Q: The target is Protein TonB from Pseudoalteromonas, and the binder is a 72-residue miniprotein. Structures and binding changes alike come from a computational model, as predictions; none of them has been measured.
Target sequence: MTKKCFLYSVGVVLFSPVLFAKTHFADVQITHLYPDVAQAIWLRKSNNTPKYPIALAKKGIKGCAIYTFNIDSSGDVSDVELVSAIPTRVLPKEAKKLLRNSEWKIADGQNAGVEKRTTRIDYCMGGESVEQAQQQCIAQSKLACSTNN
Starting binder, the first baseline: NSEEERREAIERMYRIIRETVRIAERDPNVEDVIVGKYADNPEYIEYRVIVVDREGNPKVVLAVRAILKRKQ
Round 1 combines Glu25Gln, on binder helix 1, with Asp32Arg and Asp40Phe, both on strand 1. Would this trio be considered an affinity-maturing change?

A: No, it is predicted to erode affinity, and by a large margin, so the baseline stays as it is. In that baseline, Glu25 pairs through its backbone with target Ala21 and hydrogen-bonds to target Thr23. Asp32 hydrogen-bonds to target His24 and packs against it, while Asp40 only grazes target Thr49. With the replacements in, the model settles on no reliable arrangement, so there are no new contacts to read. Two acids give way to neutral residues and a third to a positive one, which may unsettle the fit, but the blame can't be divided among the three.

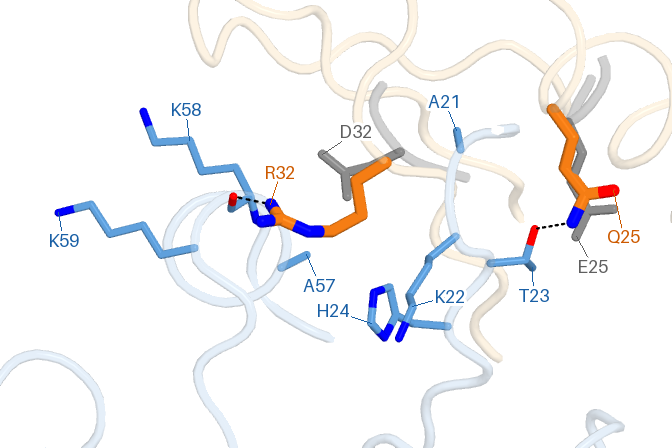
Glu25Gln and Asp32Arg, with the old side chains in gray, the new ones in orange and target residues, including Ala21, Thr23, His24 and Lys58, in blue. In every panel, a dashed line is a polar contact in that particular model; the text follows the consensus of the predictions, so the two can differ.

Q: Round 2 stays on helix 1, with Ala24Lys, Glu25Lys and Arg26Thr. Is complex formation with the target favoured or disfavoured by these replacements?

A: Disfavoured, according to the prediction, and the baseline is kept. Lys25 still pairs through its backbone with target Ala21, but the hydrogen bond Glu25 made to target Thr23 is gone. Position 24 touches Ala21 only lightly before and after. Thr26 packs against target Phe20, where Arg26 had just brushed it. The lost hydrogen bond may contribute to the drop, though three changes arrive together and none can be singled out.

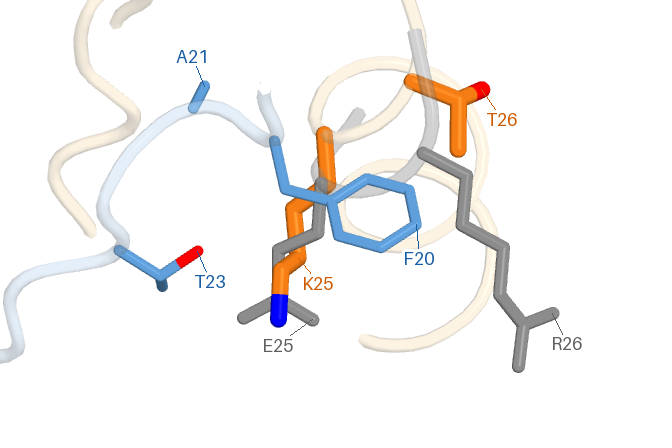
Glu25Lys and Arg26Thr, shown with target residues Phe20, Ala21 and Thr23.

Q: Round 3 takes Val30Thr, in the loop before strand 1, plus Asp32Glu and Ile34Tyr on that strand. Assume all three were introduced. Is binding to the target predicted to drop?

A: Yes, it is predicted to drop, so none of them is carried forward. Thr30 packs on target Ala21 just as Val30 did. Glu32 keeps the hydrogen bond to target His24 but loses the packing. Ile34 packs on target Ala57 alone; Tyr34 spreads over His24, Ile54, Ala57 and Lys58. Elsewhere, Glu25 loses its backbone pairing with Ala21, and Pro58 no longer packs on Ile54. Tyrosine's extra bulk may gain its own contacts at the expense of neighbouring ones.

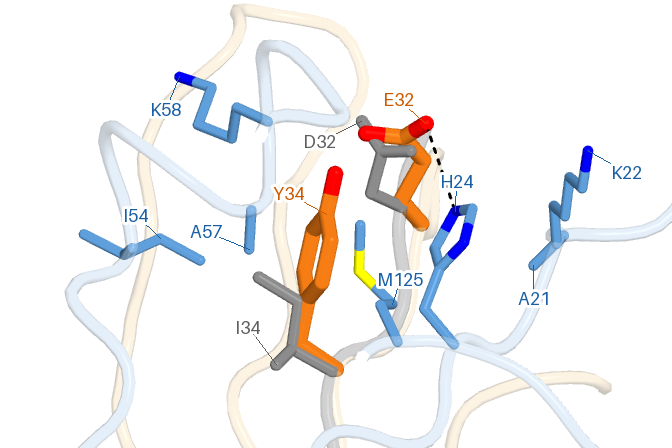
Asp32Glu and Ile34Tyr, shown with target residues including His24, Ile54, Ala57 and Lys58.

Q: Round 4 spreads out: Glu25Thr on helix 1, Tyr47Ser on strand 2 and Gly56Met on strand 3. Does this variant weaken or strengthen the association of the binder with the target?

A: It weakens it, by a large predicted margin, and the baseline remains. Thr25 retains the backbone pairing with target Ala21 but not the hydrogen bond to Thr23. Tyr47 packs on target Val130, whereas Ser47 has no lasting contact. Met56 does pack on target Lys58, which Gly56 only grazed. The whole binder also shifts: Val21 leaves Thr23, while Asp32 gains a salt bridge to Lys58, Ile34 packs on Ile54 and Lys37 packs on Gln134. One likely factor is that serine is too small to replace tyrosine against Val130.

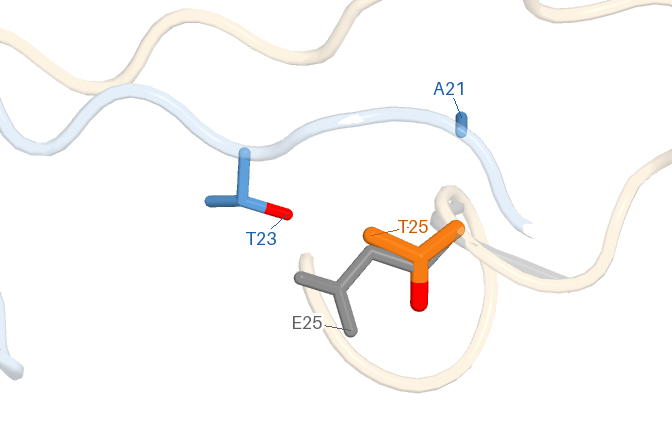
Glu25Thr, with the old binder laid onto the new pose, beside target residues Ala21 and Thr23.

Q: Round 5 pairs Tyr14Phe on helix 1 with Asp32His and Ile34Tyr on strand 1. What is the expected binding outcome relative to the baseline?

A: Likely impaired, with a large predicted loss, so the baseline is unchanged. Yet the contacts look plentiful. His32 keeps both the hydrogen bond and the packing to target His24. Tyr34 packs on His24, Ala57 and Met125, and its side chain hydrogen-bonds to the backbone of Ala57. Arg54 newly reaches target Leu19. Position 14 makes only light contact, with Val130 before and Glu131 after. Nothing in this list explains the size of the fall; the loss of Asp32's negative charge is one possible factor.

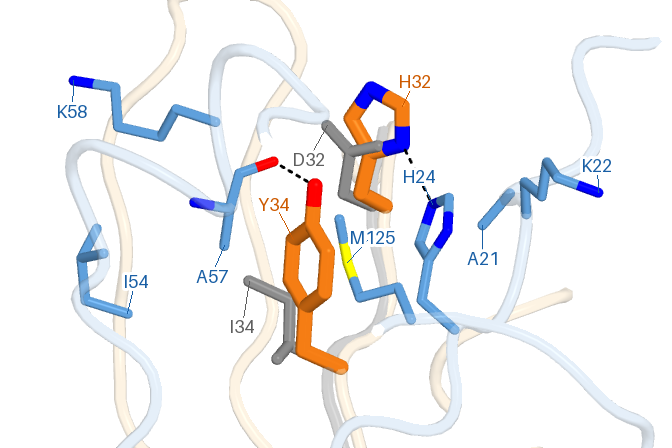
Asp32His and Ile34Tyr, shown with target residues including His24, Ala57, Lys58 and Met125.

Q: Round 6 tries Arg26Lys on helix 1, Val30Leu in the loop and Asp32Gly on strand 1. Could this set weaken the interaction with the target?

A: Yes, it likely weakens it, and the predicted loss is large. The baseline carries on without these changes. Lys26 brushes target Phe20 much as Arg26 did. Leu30 is reduced to a light touch on Ala21, where Val30 packed. Gly32 loses both the hydrogen bond and the packing to His24, leaving slight contact with Ala21 and Lys22. Glycine has no side chain to replace what aspartate offered, which probably contributes, although the trio isn't separated here.

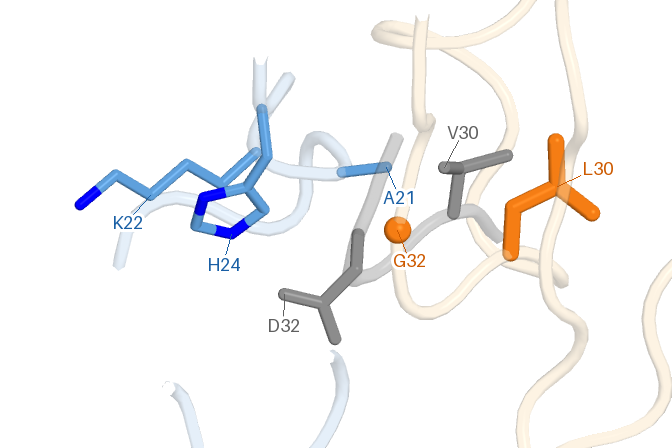
Val30Leu and Asp32Gly, shown with target residues Ala21, Lys22 and His24.

Q: Round 7 is a single replacement, Pro58Leu, on strand 3 where the binder meets target Ile54. Would it be considered an affinity-maturing change?

A: No, affinity is predicted to stay about flat, and the baseline keeps Pro58. Leu58 still packs on Ile54 and adds Lys58 of the target. Meanwhile, binder Glu11 comes close to target Glu131, setting two like charges near each other. Swapping one nonpolar side chain for another plausibly preserves the main contact here, without a clear net benefit.

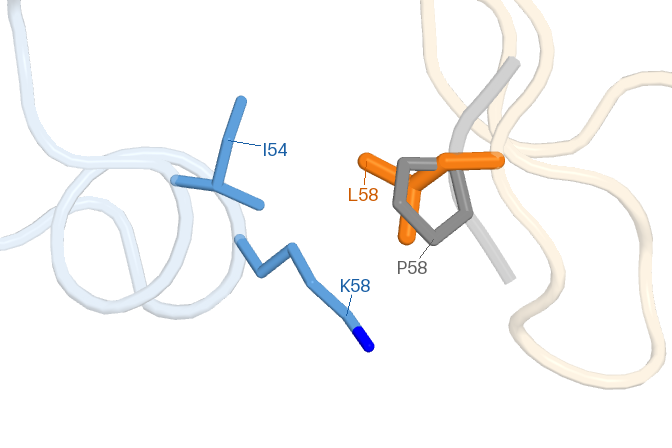
Pro58Leu, shown with target residues Ile54 and Lys58.

Q: Round 8 works at the far end of strand 1, with Tyr38Phe, Asp40Glu and Asn41Arg. Is complex formation favoured or disfavoured?

A: Favoured, in the model's prediction, and all three replacements enter the baseline. Tyr38 had only grazed target Thr49; Phe38 packs on Lys51. Asp40 also grazed Thr49, and Glu40 now hydrogen-bonds to it through the binder's backbone, not through the new side chain. Arg41 touches target Asn47 as lightly as Asn41 did. The firmer hold on this target loop probably helps, but the three changes can't be ranked.

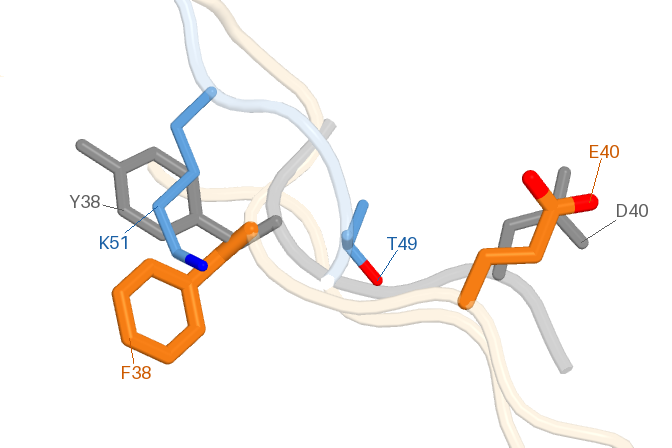
Tyr38Phe and Asp40Glu, shown with target residues Thr49 and Lys51.

Q: Starting from that new baseline, round 9 brings Ala24Phe and Glu25Gln on helix 1 and Ile34Thr on strand 1. Assume they were introduced. Is binding predicted to drop?

A: Yes, a large drop is predicted, and the baseline stands. Before the change, Glu25 pairs with target Ala21 and both hydrogen-bonds to and packs on Thr23, Ile34 packs on Ile54 and Ala57, and Ala24 barely meets Ala21. Afterwards the model offers no dependable pose, so the new contacts can't be judged. Threonine is smaller and more polar than isoleucine, a plausible handicap beside Ile54 and Ala57, but the other two changes may matter as much.

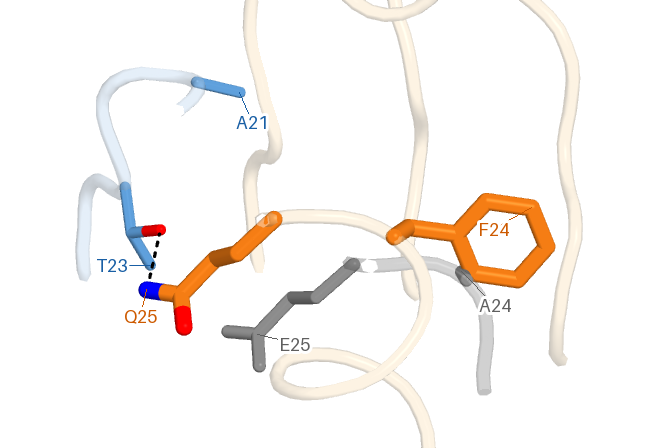
Ala24Phe and Glu25Gln, shown with target residues Ala21 and Thr23.

Q: Round 10 changes one residue, Tyr47Lys, on strand 2 facing target Val130. Does it weaken or strengthen the association?

A: It weakens it, with a large predicted loss, so Tyr47 stays in the baseline. The contacts don't show why. Lys47 still packs on Val130, and there are gains elsewhere: Arg18 forms a salt bridge with target Glu131, Lys37 forms one with Asp27, and Ile34 packs on His24. A fuller list of contacts is evidently no guarantee of a better prediction.

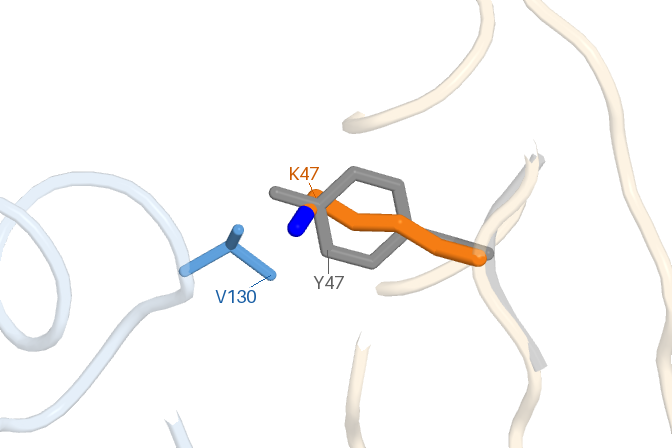
Tyr47Lys, shown with target residue Val130.

Q: Round 11 reverses a charge at the start of strand 1, with Glu31Lys alone. What is the expected outcome relative to the baseline?

A: Likely comparable, by prediction, and Glu31 is retained. Glu31 pairs with target Lys22 backbone to backbone, and Lys31 does the same. Arg54 also gains a side-chain hydrogen bond to the backbone of target Leu19. Because the main contact at position 31 doesn't depend on the side chain, its charge may matter little in this setting.

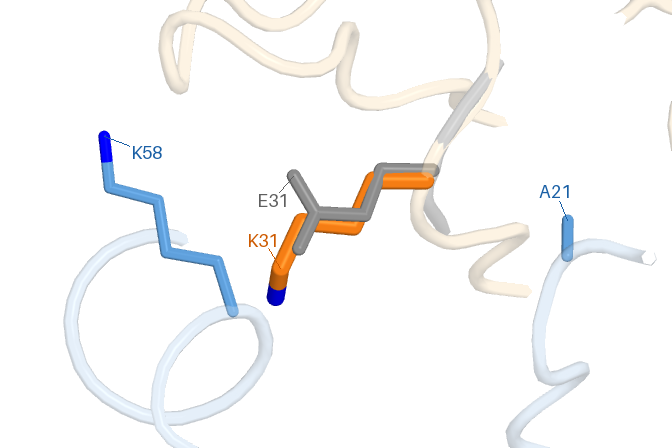
Glu31Lys, shown with target residues Ala21 and Lys58.

Q: Round 12 trims helix 1 with Glu25Gly and Arg26Asn, and adds Ile50Val on strand 2. Could this weaken the interaction?

A: Unlikely; it is predicted to stay similar, and the baseline is not changed. Gly25 keeps the backbone pairing with target Ala21 but loses the hydrogen bond and packing to Thr23. Asn26 only brushes Phe20, where Arg26 packed. Val50 still packs on Ile54. Ile17 now packs on Val130 and Ile34 on His24, which may compensate. So losing Glu25's side-chain contacts is not always costly in the predictions.

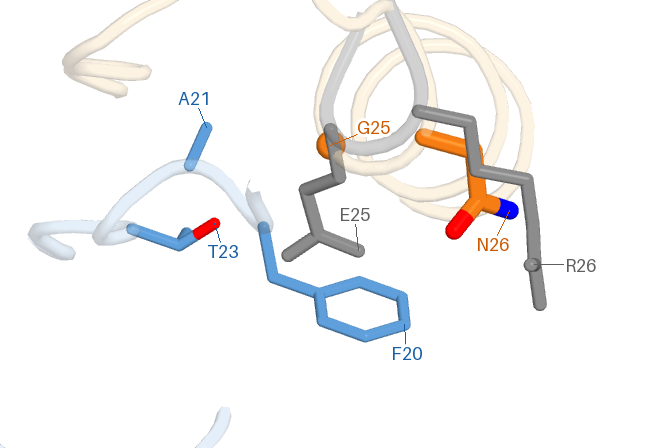
Glu25Gly and Arg26Asn, shown with target residues Phe20, Ala21 and Thr23.

Q: Round 13 puts in Arg26Tyr on helix 1, Arg41Phe on strand 1 and Tyr47Leu on strand 2. Would that be an affinity-maturing change?

A: No, it is predicted to erode affinity, and the baseline is kept. The direct contacts hold up: Tyr26 packs on target Phe20, Leu47 packs on Val130, and Phe41 packs on Asn47, which Arg41 barely met. The losses lie nearby. Phe38 moves off Lys51 to Asn48, and Glu40 gives up its backbone hydrogen bond to Thr49. Tyr14 trades packing on Val130 for hydrogen bonds to that residue's backbone and to Glu131. Disturbing the loop contacts around Thr49 and Lys51 may outweigh the gains.

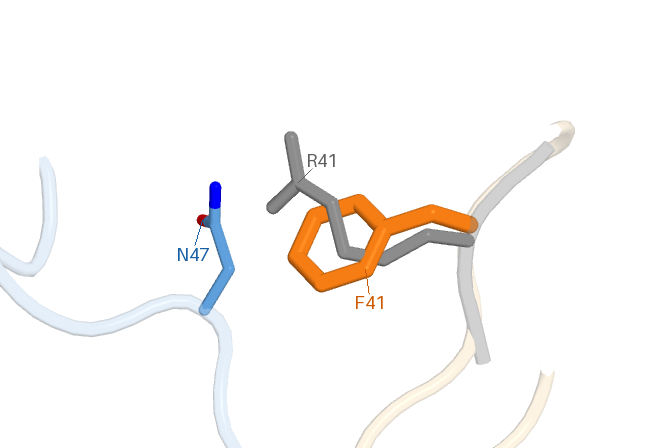
Arg41Phe, with the old binder laid onto the new pose, beside target residue Asn47.

Q: Round 14 combines Glu25Met on helix 1 with Val35Leu and Lys37Tyr on strand 1. Is complex formation favoured or disfavoured?

A: Disfavoured, with a large predicted loss, so the baseline is untouched. In it, Val35 pairs through its backbone with target His24 and Ala26 and packs on Phe25. Lys37 packs on Thr49, and Glu25 holds Ala21 and Thr23. The variant yields no trustworthy pose, so the old contacts can't be compared with new ones. Larger side chains at 35 and 37 may be hard to fit along the strand, but that remains a guess.

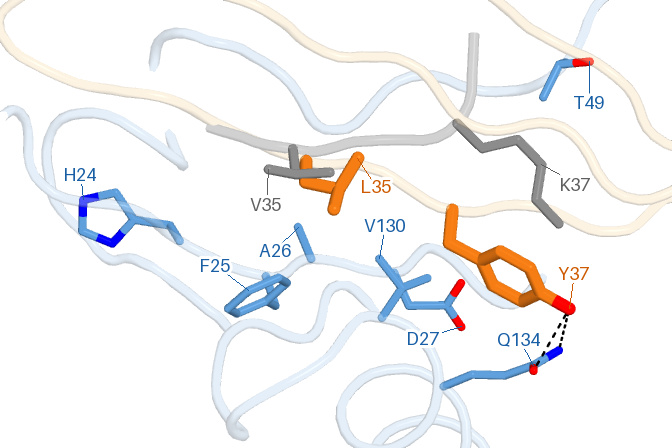
Val35Leu and Lys37Tyr, shown with target residues including His24, Phe25, Ala26 and Thr49.

Q: Round 15 is a lone replacement, Gly36Gln, in the middle of strand 1. Assume it were introduced. Is binding predicted to drop?

A: No, it is predicted to rise, and Gln36 joins the baseline. Gly36 barely touched target Ala26. Gln36 packs on Tyr52, and its side chain hydrogen-bonds to that residue's backbone. Ile34 also packs on His24, and Phe38 gains a backbone hydrogen bond to Lys51. A polar side chain that can reach the target's backbone is a likely reason for the gain, and here the credit belongs to a single replacement.

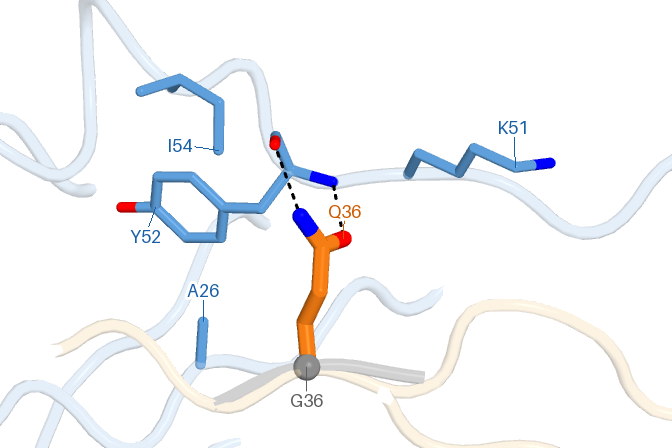
Gly36Gln, shown with target residues Ala26, Lys51, Tyr52 and Ile54.

Q: With Gln36 in place, round 16 makes Tyr14Arg on helix 1 and Tyr47Lys and Arg48Gly on strand 2. Does this variant weaken or strengthen the association?

A: It strengthens it, the model predicts, and all three become part of the baseline. Tyr14 packed on target Val130 and Glu131; Arg14 forms a salt bridge with Glu131. Tyr47 packed on Val130 and hydrogen-bonded to Gln134; Lys47 keeps the packing and adds its own salt bridge to Glu131. Position 48 has no steady contact either way. Glu31 also gains a salt bridge to Lys58, though Ile34 loses its packing on His24 and Ile54. Two positive side chains meeting an acid may explain the gain. Lys47 alone was predicted to be harmful in round 10, so its value seems to depend on its surroundings.

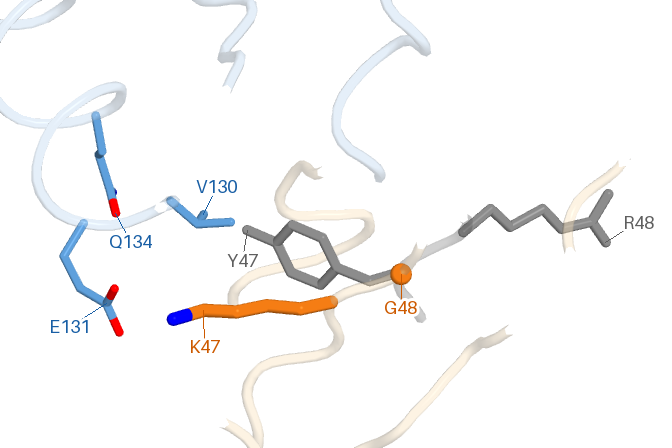
Tyr47Lys and Arg48Gly, shown with target residues Val130, Glu131 and Gln134.

Q: Which design is best overall, and what does this target want from a binder?

A: The round 16 design is the overall best, predicted to bind far better than the start. Whether it binds in reality is unknown.
Final binder sequence: NSEEERREAIERMRRIIRETVRIAERDPNVEDVIVQKFAERPEYIEKGVIVVDREGNPKVVLAVRAILKRKQ

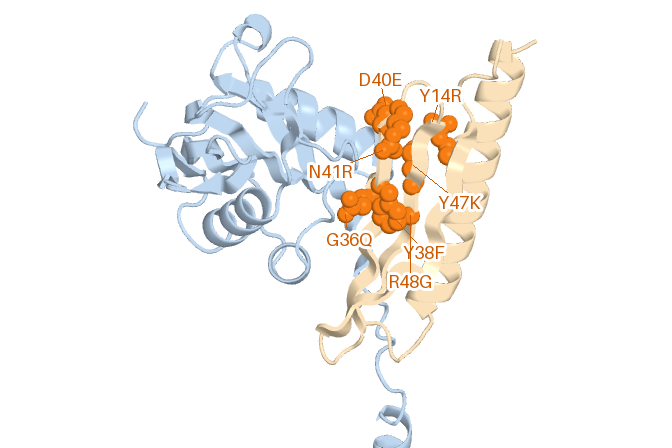
The whole final complex, with the target in pale blue, the binder in pale orange and the side chains that differ from the start as orange spheres.

Q: Which positions carry the interface, and what should each one hold?

A: The predictions favor a binder strand laid along the target's strand. Glu31, Val33 and Val35 pair by backbone with target Lys22, His24 and Ala26. Position 31 tolerates a charge reversal, at least before the last two gains. At 32, keep aspartate: arginine, glutamate, histidine and glycine all came with predicted losses, though always in company. At 34, isoleucine suits the nonpolar patch by Ala57; sets containing tyrosine or threonine there fell. Valine is the safer choice at 35, on thinner evidence.

Further along, glutamine at 36 is the clearest single gain, reaching the backbone of the target loop around Tyr52. Phenylalanine at 38, with Glu40 and Arg41, strengthens the hold on the loop from Asn48 to Lys51, as a group. Near Glu131, the favored set is Arg14 and Lys47 with Gly48, but avoid Lys47 without its partners.

On the helix, Glu25 is a sound default for Thr23, although glycine was tolerated in one combination. At 58, a nonpolar residue, proline or leucine, serves against Ile54. Above all, avoid judging a replacement by its number of contacts: several variants gained contacts and were still predicted to bind worse.